# Antibody Fv design against UPF0235 protein HND53_08985

The target was UPF0235 protein HND53_08985, from Pseudomonadota.

Target sequence: MSFYDWQDKNLLLKLHVQPRAKENSIVGIYNDNLKLKIKSPPVENKANKEIASYLAKEFSVTKSNVELISGQLNRDKKFLVKGVNVLPEWFKDLTE

Starting Fv, numbered sequentially along each chain: VH: QVQLVQSGAELKKPGSSVKVSCKASGYDFTGYSMNWVKQAPGQGLEWIGRIYSKLNSIHYNQDFKDKATLTVDKSTNTAYMELSSLRSEDTAVYYCARGAGYGLDDWGQGTLVTVSS VL: DIQMTQSPSTLSASVGDRVTITCKASENIYSFLSWYQQKPGKAPKLLIYGASTLQTGVPSRFSGSGSGTDFTLTISSLQPDDFATYYCGQDFGTPLTFGQGTKVEVK

Predicted structure:
């Protein structure tokens, strides 16, 4: 039911991705997934790389600590963020 | 240079209200939460709530939900906290503080609110 | 609500002493723990976030450690400027909650 799950210090995120947006942004929750608008066109690895870079910045981890777990070709994706020690304001806002 | 400048001290009577301002500068105002913290004389820190303009959301400490009202004016980068139905236990220094995902990293200078008859 | 318990409440120390302050959370907060310094008449100042990361401009004699529920702030060699009250605070759950404070005063 939740868009997230803690695995020790690692955070699993369930995303619903909307490509071809004007800006990369978290916009809320959609069908129990974290809705993410992404600038990238829906070209496979480009969108997934841009999502990984965005999440790495938001959680202050290196890009190598952000891993696509499932949904490479699907708008519904799972990403694992490893070694989380900072929570973005939108995460705290949405998990209350 | 992040700066949070609060309005001046207030002397109020029981039953009245007060509105404290916090003018922010030196950063993207909507990209961070604005938090309010109470410190009664000789006491520790108590979080009142926060407003996060990017998602238009406000979260209150349950203990303050009937006491405090948080607002922002994005055109002036100013946050406000209004305290209603003032009582003597509301006497405190009130701080605004910026939330950045890694704690409260910048604080205003504080506003003393004194409630006495 | 996540309760934060600091120990000790008051600590008497001399310049040059190694000072250790502990903070215990009532439930797992992972590493989302900050330390603040407050001097009389002044706003709190963020020293450490993420349990162990020094805020910019904070002297290296300050360090933080811990995860889960047990956290420690250490001042390796106390300086005159370090006599103050210290608070831990968690930013994992809502409401944000603080320890009751530890006053570090001149012995």
């Amino acid at each position: 039911m939740s868009f997230y799950d803690w695995q020790d210090k690692n955070l699993l995120l369930k995303l619903h991705v909307q490509p071809r947006a004007k800006e990369n942004s978290i916009v809320g929750i959609y069908n129990d997934n974290l809705k993410l608008k992404i600038k990238s066109p829906p070209v496979e690895n480009k969108a997934n790389k841009e999502i990984a870079s965005y999440l790495a910045k938001e959680f202050s981890v290196t890009k190598s600590n952000v891993e696509l777990i499932s949904g490479q070709l699907n708008r519904d994706k799972k990403f694992l963020v490893k070694g989380v020690n900072v929570l973005p304001e939108w995460f705290k806002d949405l998990t209350e | 240079q992040v700066q949070l400048v609060q309005s001046g001290a207030e002397l109020k009577k029981p039953g009245s209200s007060v509105k404290v301002s916090c003018k922010a500068s030196g950063y993207d105002f909507t990209g961070y939460s604005m938090n309010w913290v109470k410190q009664a004389p000789g006491q520790g820190l108590e979080w009142i709530g926060r407003i996060y303009s990017k998602l238009n959301s406000i979260h209150y400490n349950q203990d303050f939900k009937d006491k405090a009202t948080l607002t922002v004016d994005k055109s002036t980068n100013t946050a406000y906290m209004e305290l209603s139905s003032l009582r003597s236990e509301d006497t405190a220094v009130y701080y605004c503080a910026r939330g950045a995902g890694y704690g409260l990293d910048d604080w205003g200078q504080g506003t003393l609110v004194t409630v006495s008859s | 609500d996540i309760q934060m318990t600091q120990s000790p409440s008051t600590l008497s120390a001399s310049v040059g002493d190694r000072v250790t302050i502990t903070c215990k959370a009532s439930e797992n907060i992972y590493s989302f723990l900050s330390w603040y310094q407050q001097k009389p008449g002044k706003a709190p100042k963020l020293l450490i976030y993420g349990a162990s990361t020094l805020q910019t401009g904070v002297p290296s004699r300050f360090s933080g450690s811990g995860s889960g529920t047990d956290f420690t702030l250490t001042i390796s060699s106390l300086q005159p400027d370090d006599f103050a009250t210290y608070y831990c605070g968690q930013d994992f759950g809502t409401p944000l909650t603080f320890g009751q404070g530890t006053k570090v005063e001149v012995k």

All structures and outcomes were computed rather than measured, with the effect of each change inferred from how a prediction rated the interface.

## The V84–E89 stretch of the target

The first variant combined VH G99W, in CDR-H3, with VL F32A, in CDR-L1. The glycine had only grazed target E89, whereas the phenylalanine had packed against target W6, V84, N85, V86 and L87. Predicted binding was greatly reduced, and the starting Fv remained the working design. No reliable pose emerged. Alanine probably left a largely nonpolar patch uncovered, although the bulky tryptophan may also have crowded the interface.

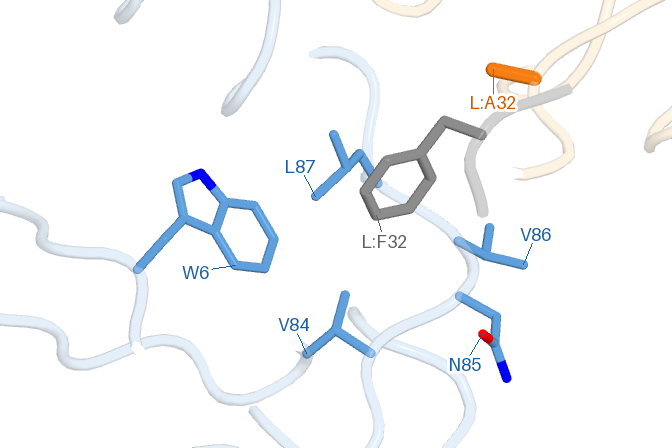
VL F32A beside target W6 and V84–L87, with the old side chain in gray, the new one in orange and target residues in blue. Each close-up shows one of several predicted models, with close polar atoms joined by dashes; some don't hold up in repeat predictions, and the text doesn't count them.

VH L55V, in CDR-H2, was next paired with VH G101Y, in CDR-H3. The leucine had rested on target W90, D93 and L94, and the glycine backbone had hydrogen-bonded to target L87 and E89. This variant was a far poorer predicted binder and was dropped. It could not be placed with confidence, so the cause remained open: valine may have been too short, or the rigid tyrosine ring too hard to accommodate.

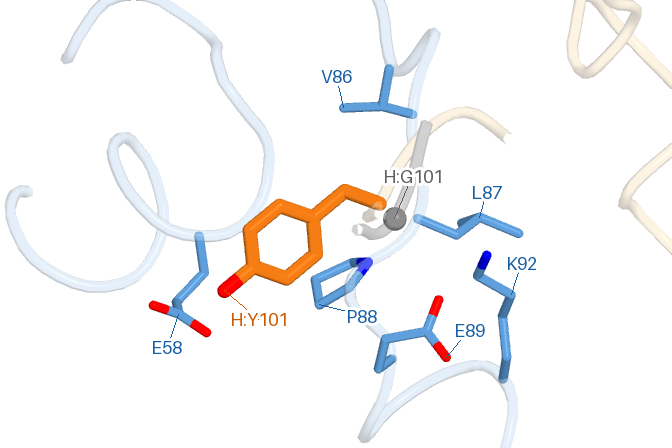
VH G101Y with target E58, V86–E89 and K92.

## The C-terminal helix and tail of the target

VH L55M changed the same leucine and came with VL T94K, in CDR-L3, where threonine had packed on and hydrogen-bonded to target E96. Predicted binding improved, and both substitutions entered the working design. The methionine lay against target D93 and L94, while the lysine hydrogen-bonded to the backbone of target K92 and T95. VH S33 and VH H59 lost their packing on target E89 and E96, respectively. A flexible nonpolar chain may have fitted the helix surface well, and a positive charge plausibly suited the carbonyls at the helix end, but their contributions could not be separated.

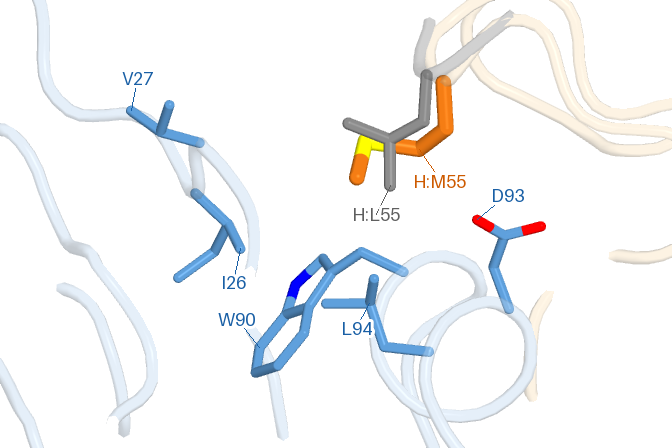
VH L55M with target I26, V27, W90, D93 and L94.

VH M55Q then replaced the methionine that packed on target D93 and L94. The variant was predicted to bind more weakly, so methionine stayed. Glutamine made only glancing contact with target W90, D93 and L94, and VL K94 lost its bonds to the backbone of target K92 and T95. Because glutamine and methionine are similar in length, the result suggested that this site preferred a nonpolar side chain.

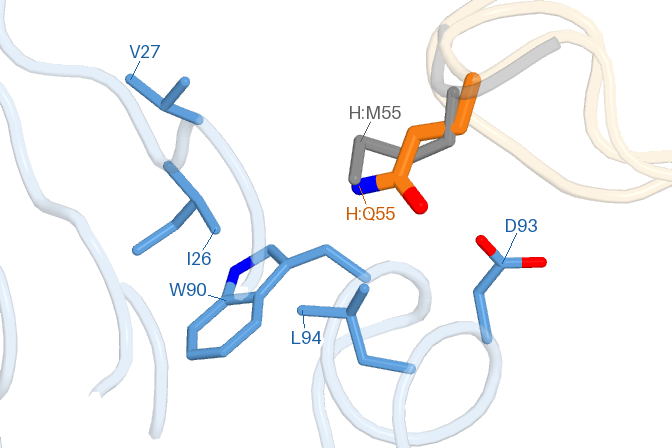
VH M55Q with target I26, V27, W90, D93 and L94.

Another variant joined VH S33E, in CDR-H1, to VL D91S, in CDR-L3. The serine had hydrogen-bonded to target E89. The aspartate had sat near that like-charged residue while packing on target K92 and forming a salt bridge with it. The pair was far inferior by the score and was not kept. With no dependable pose to inspect, the likely explanations were a longer, acidic side chain beside target E89, loss of the salt bridge, or both.

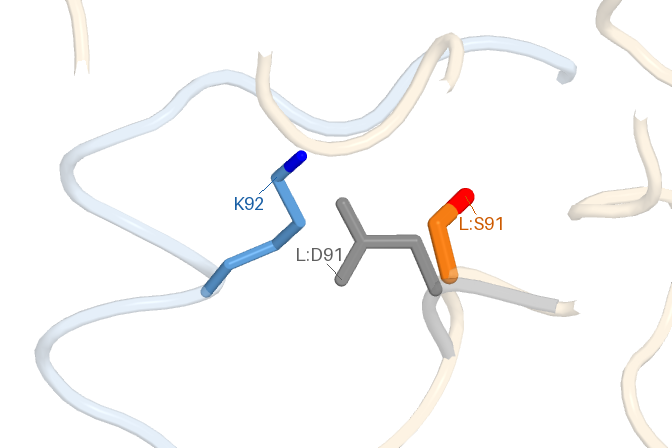
VL D91S near target K92, with the variant laid onto the earlier design's pose.

## Contacts around target V86, E89 and W6

VH Y102H, in CDR-H3, and VL Y49K, in the framework, altered the tyrosines next to target V86. The VH ring had brushed that valine, and the VL ring had packed against it. Predicted binding was reduced, leaving the working design as it was. Histidine did pack on target V86, but lysine found no stable contact, and VL D91 no longer packed on target K92. A charged side chain was probably a poor replacement for an aromatic ring over valine, though the histidine may have shared in the loss.

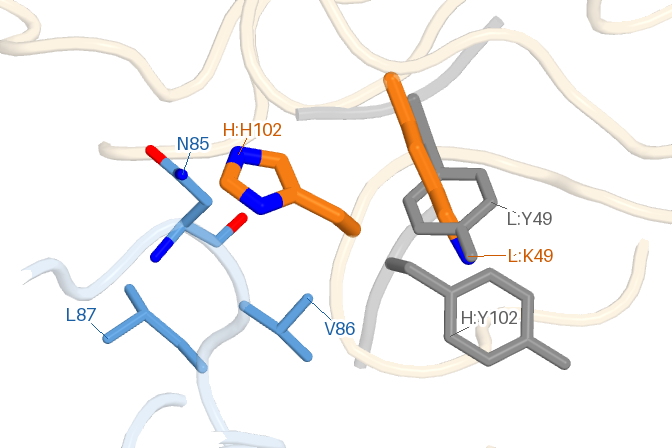
VH Y102H and VL Y49K with target N85, V86 and L87.

VH S33K was tested alone, replacing the hydroxyl that bonded to target E89. The result was expected to be a much weaker binder and was set aside. Although lysine was complementary in charge to the glutamate, the prediction gave no trustworthy pose. Taken with the earlier glutamate at VH 33, this suggested that the position had little room for a long side chain of either charge.

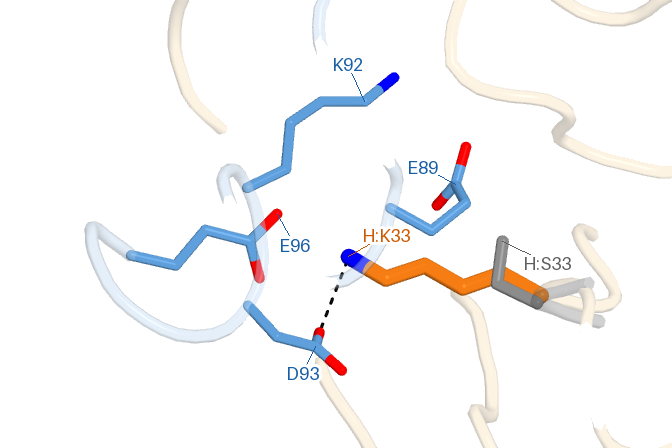
VH S33K with target E89, K92, D93 and E96.

VL D91G and VL F92N changed adjacent CDR-L3 residues, the aspartate that paired with target K92 and the phenylalanine that packed on target W6 and L87. This variant was a poorer predicted binder and was not adopted. Glycine only skimmed target L87 and K92, and asparagine only target L87. VL K94 also lost its bonds to the target backbone. A salt bridge gained between VH R50 and target E96 apparently did not make up for the missing charge pair and aromatic packing.

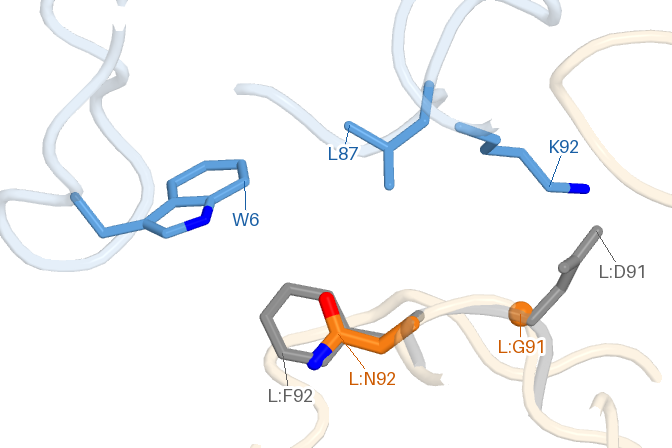
VL D91G and VL F92N with target W6, L87 and K92.

VL F92W revisited that phenylalanine, together with VL G50P in CDR-L2, where glycine had lightly touched target N85. Predicted binding fell sharply, and neither substitution was retained. The modelled placement was too uncertain to show why. Proline might have distorted the loop, or tryptophan might have been too large for the space beside target W6 and L87.

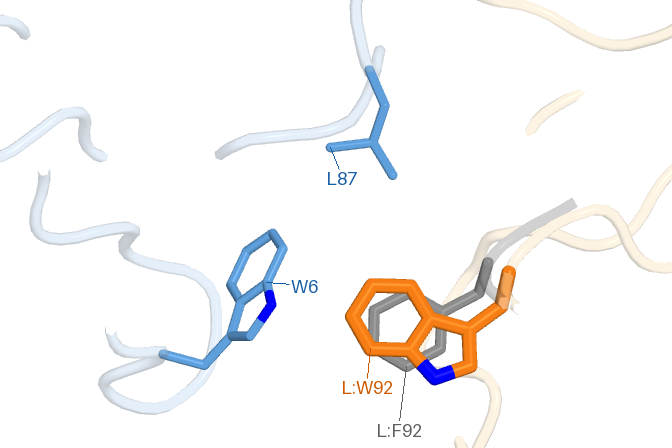
VL F92W with target W6 and L87.

## The first and second CDRs

VH Y32H replaced a CDR-H1 tyrosine that had no persistent contact with the target. The variant was superior by the score and became the working design. Histidine itself scarcely reached target E89, but the neighbouring VH S33 gained a backbone hydrogen bond to that glutamate. The benefit may therefore have been indirect, with the smaller ring letting the loop settle more favourably.

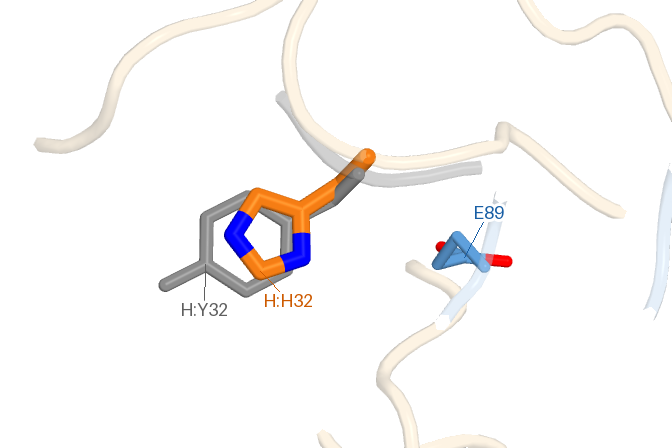
VH Y32H near target E89.

VH S57K, in CDR-H2, and VL S31I, in CDR-L1, replaced serines that had hydrogen-bonded to target D93 and N85, respectively. The variant was predicted to bind more weakly, and both serines were kept. Each new side chain packed on the same partner without the hydrogen bond, and lysine formed no salt bridge with the aspartate. Despite added contacts elsewhere, including VH M55 on target W90, small hydroxyl groups seemed to serve these polar partners better, at one position at least.

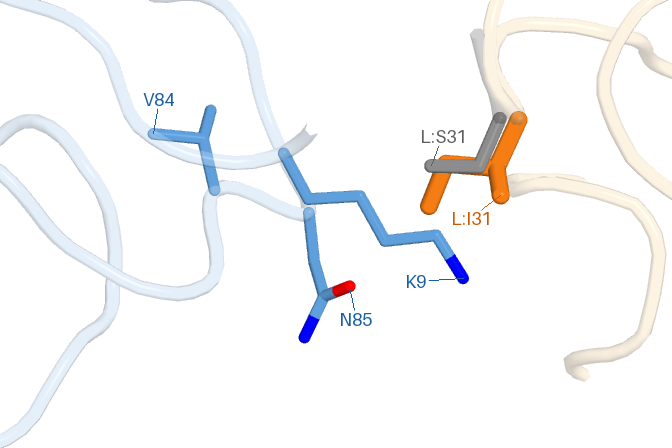
VL S31I with target K9, V84 and N85.

## CDR-H3 and the VL loops

VH G101K was combined with VL G93K, in CDR-L3. The VH glycine had shared a backbone hydrogen bond with target L87, and the VL glycine had been in marginal contact with target E96. Predicted binding improved greatly, and both lysines were carried forward. VH K101 packed on target V86 and hydrogen-bonded to target S60 and the backbone of target K57 and E58. VL K93 packed on target E96, and VH M55 gained packing on target I26 and W90. The VH lysine probably laid its flexible stem across the valine to reach the carbonyls at a helix end, which the earlier tyrosine could hardly have done. The VL lysine may also have helped by bringing positive charge to the acidic tail.

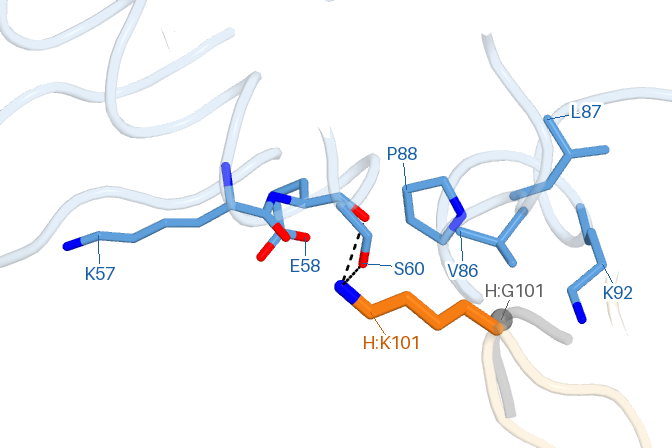
VH G101K with target K57, E58, S60, V86–P88 and K92.

VH G99S and VL Y30L changed the glycine at the edge of target E89 and a CDR-L1 tyrosine that packed on target W6 and D8. Predicted binding was essentially unchanged, so the working design stood. Serine hydrogen-bonded to target E89, but VH R50 lost its salt bridge to that residue. Leucine kept contact with target W6 but not D8, and VH K101 added packing on target L87. The gains and losses may have cancelled, or each may have mattered little.

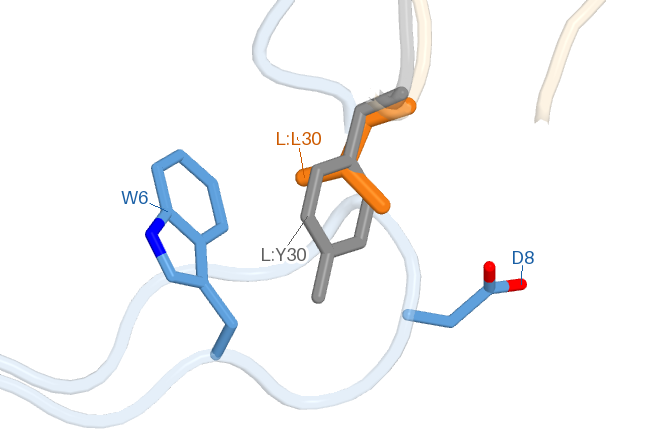
VL Y30L with target W6 and D8.

VH K101G and VL K94T restored two starting residues. The VH lysine had engaged target K57, E58, S60 and V86, and the VL lysine had bonded to the backbone of target K92, T95 and E96. The variant was expected to be a far weaker binder, and the lysines remained. Glycine offered only a backbone hydrogen bond to target K92, threonine returned to its contacts with target E96, and the salt bridge from VH R50 to target E89 disappeared. This supported the value of lysines reaching the target backbone, without showing which mattered more.

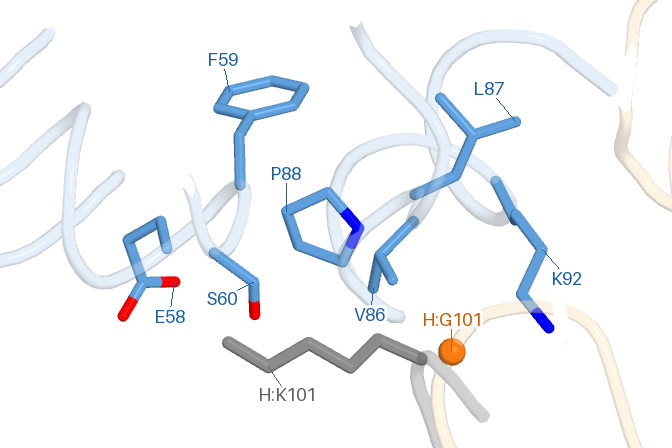
VH K101G with target E58–S60, V86–P88 and K92.

VH G99N, made alone, again replaced the glycine that grazed target E89. Predicted binding was reduced, and glycine was retained. Asparagine both packed on and hydrogen-bonded to the glutamate, while VH M55 lost its packing on target I26. The new contacts did not explain the decline. Since the serine variant was tolerated and the tryptophan variant was not, limited space was a plausible reason, though each of those had carried a second substitution.

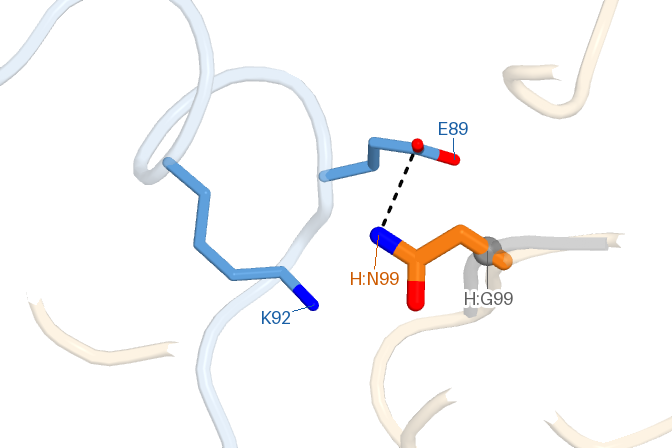
VH G99N with target E89 and K92.

## The interface as a whole

The best design carried VH Y32H, L55M and G101K with VL G93K and T94K. It was a far better predicted binder than the starting Fv, and its interface was modelled with confidence.

Final sequence: VH: QVQLVQSGAELKKPGSSVKVSCKASGYDFTGHSMNWVKQAPGQGLEWIGRIYSKMNSIHYNQDFKDKATLTVDKSTNTAYMELSSLRSEDTAVYYCARGAKYGLDDWGQGTLVTVSS VL: DIQMTQSPSTLSASVGDRVTITCKASENIYSFLSWYQQKPGKAPKLLIYGASTLQTGVPSRFSGSGSGTDFTLTISSLQPDDFATYYCGQDFKKPLTFGQGTKVEVK

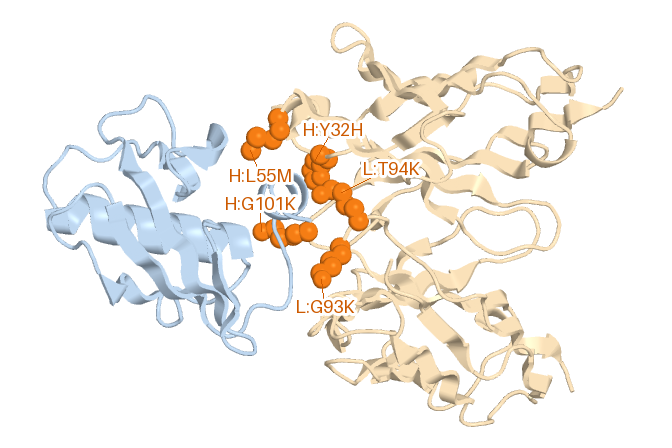
The final complex, with the target in pale blue, the Fv in pale orange and side chains that differ from the start as orange spheres.

The predictions favoured aromatic cover for the target's nonpolar surface, with VL F32 across target W6 and V84–L87, VL F92 on target W6 and VL Y49 on target V86. On the target's C-terminal helix, VH Y52 packed on target E89, W90 and D93, and methionine was preferred to glutamine at VH 55, near target I26 and W90. Long, flexible, positive side chains were favoured at VH 101 and VL 94, where they reached backbone carbonyls at helix ends, and at VL 93 beside target E96. In the final model, VL D91 paired with target K92 and VH R50 with target E89.

Elsewhere the predictions favoured compact residues: histidine over tyrosine at VH 32, glycine or perhaps serine at VH 99, and serines at VH 33, VH 57 and VL 31 for target E89, D93 and N85. They argued most directly against lysine at VH 33, glutamine at VH 55 and asparagine at VH 99. On the weaker evidence of paired substitutions, they also argued against removing the VL rings at 32, 49 and 92 or the acid at VL 91, and against tyrosine at VH 101, proline at VL 50 and tryptophan at VH 99 or VL 92.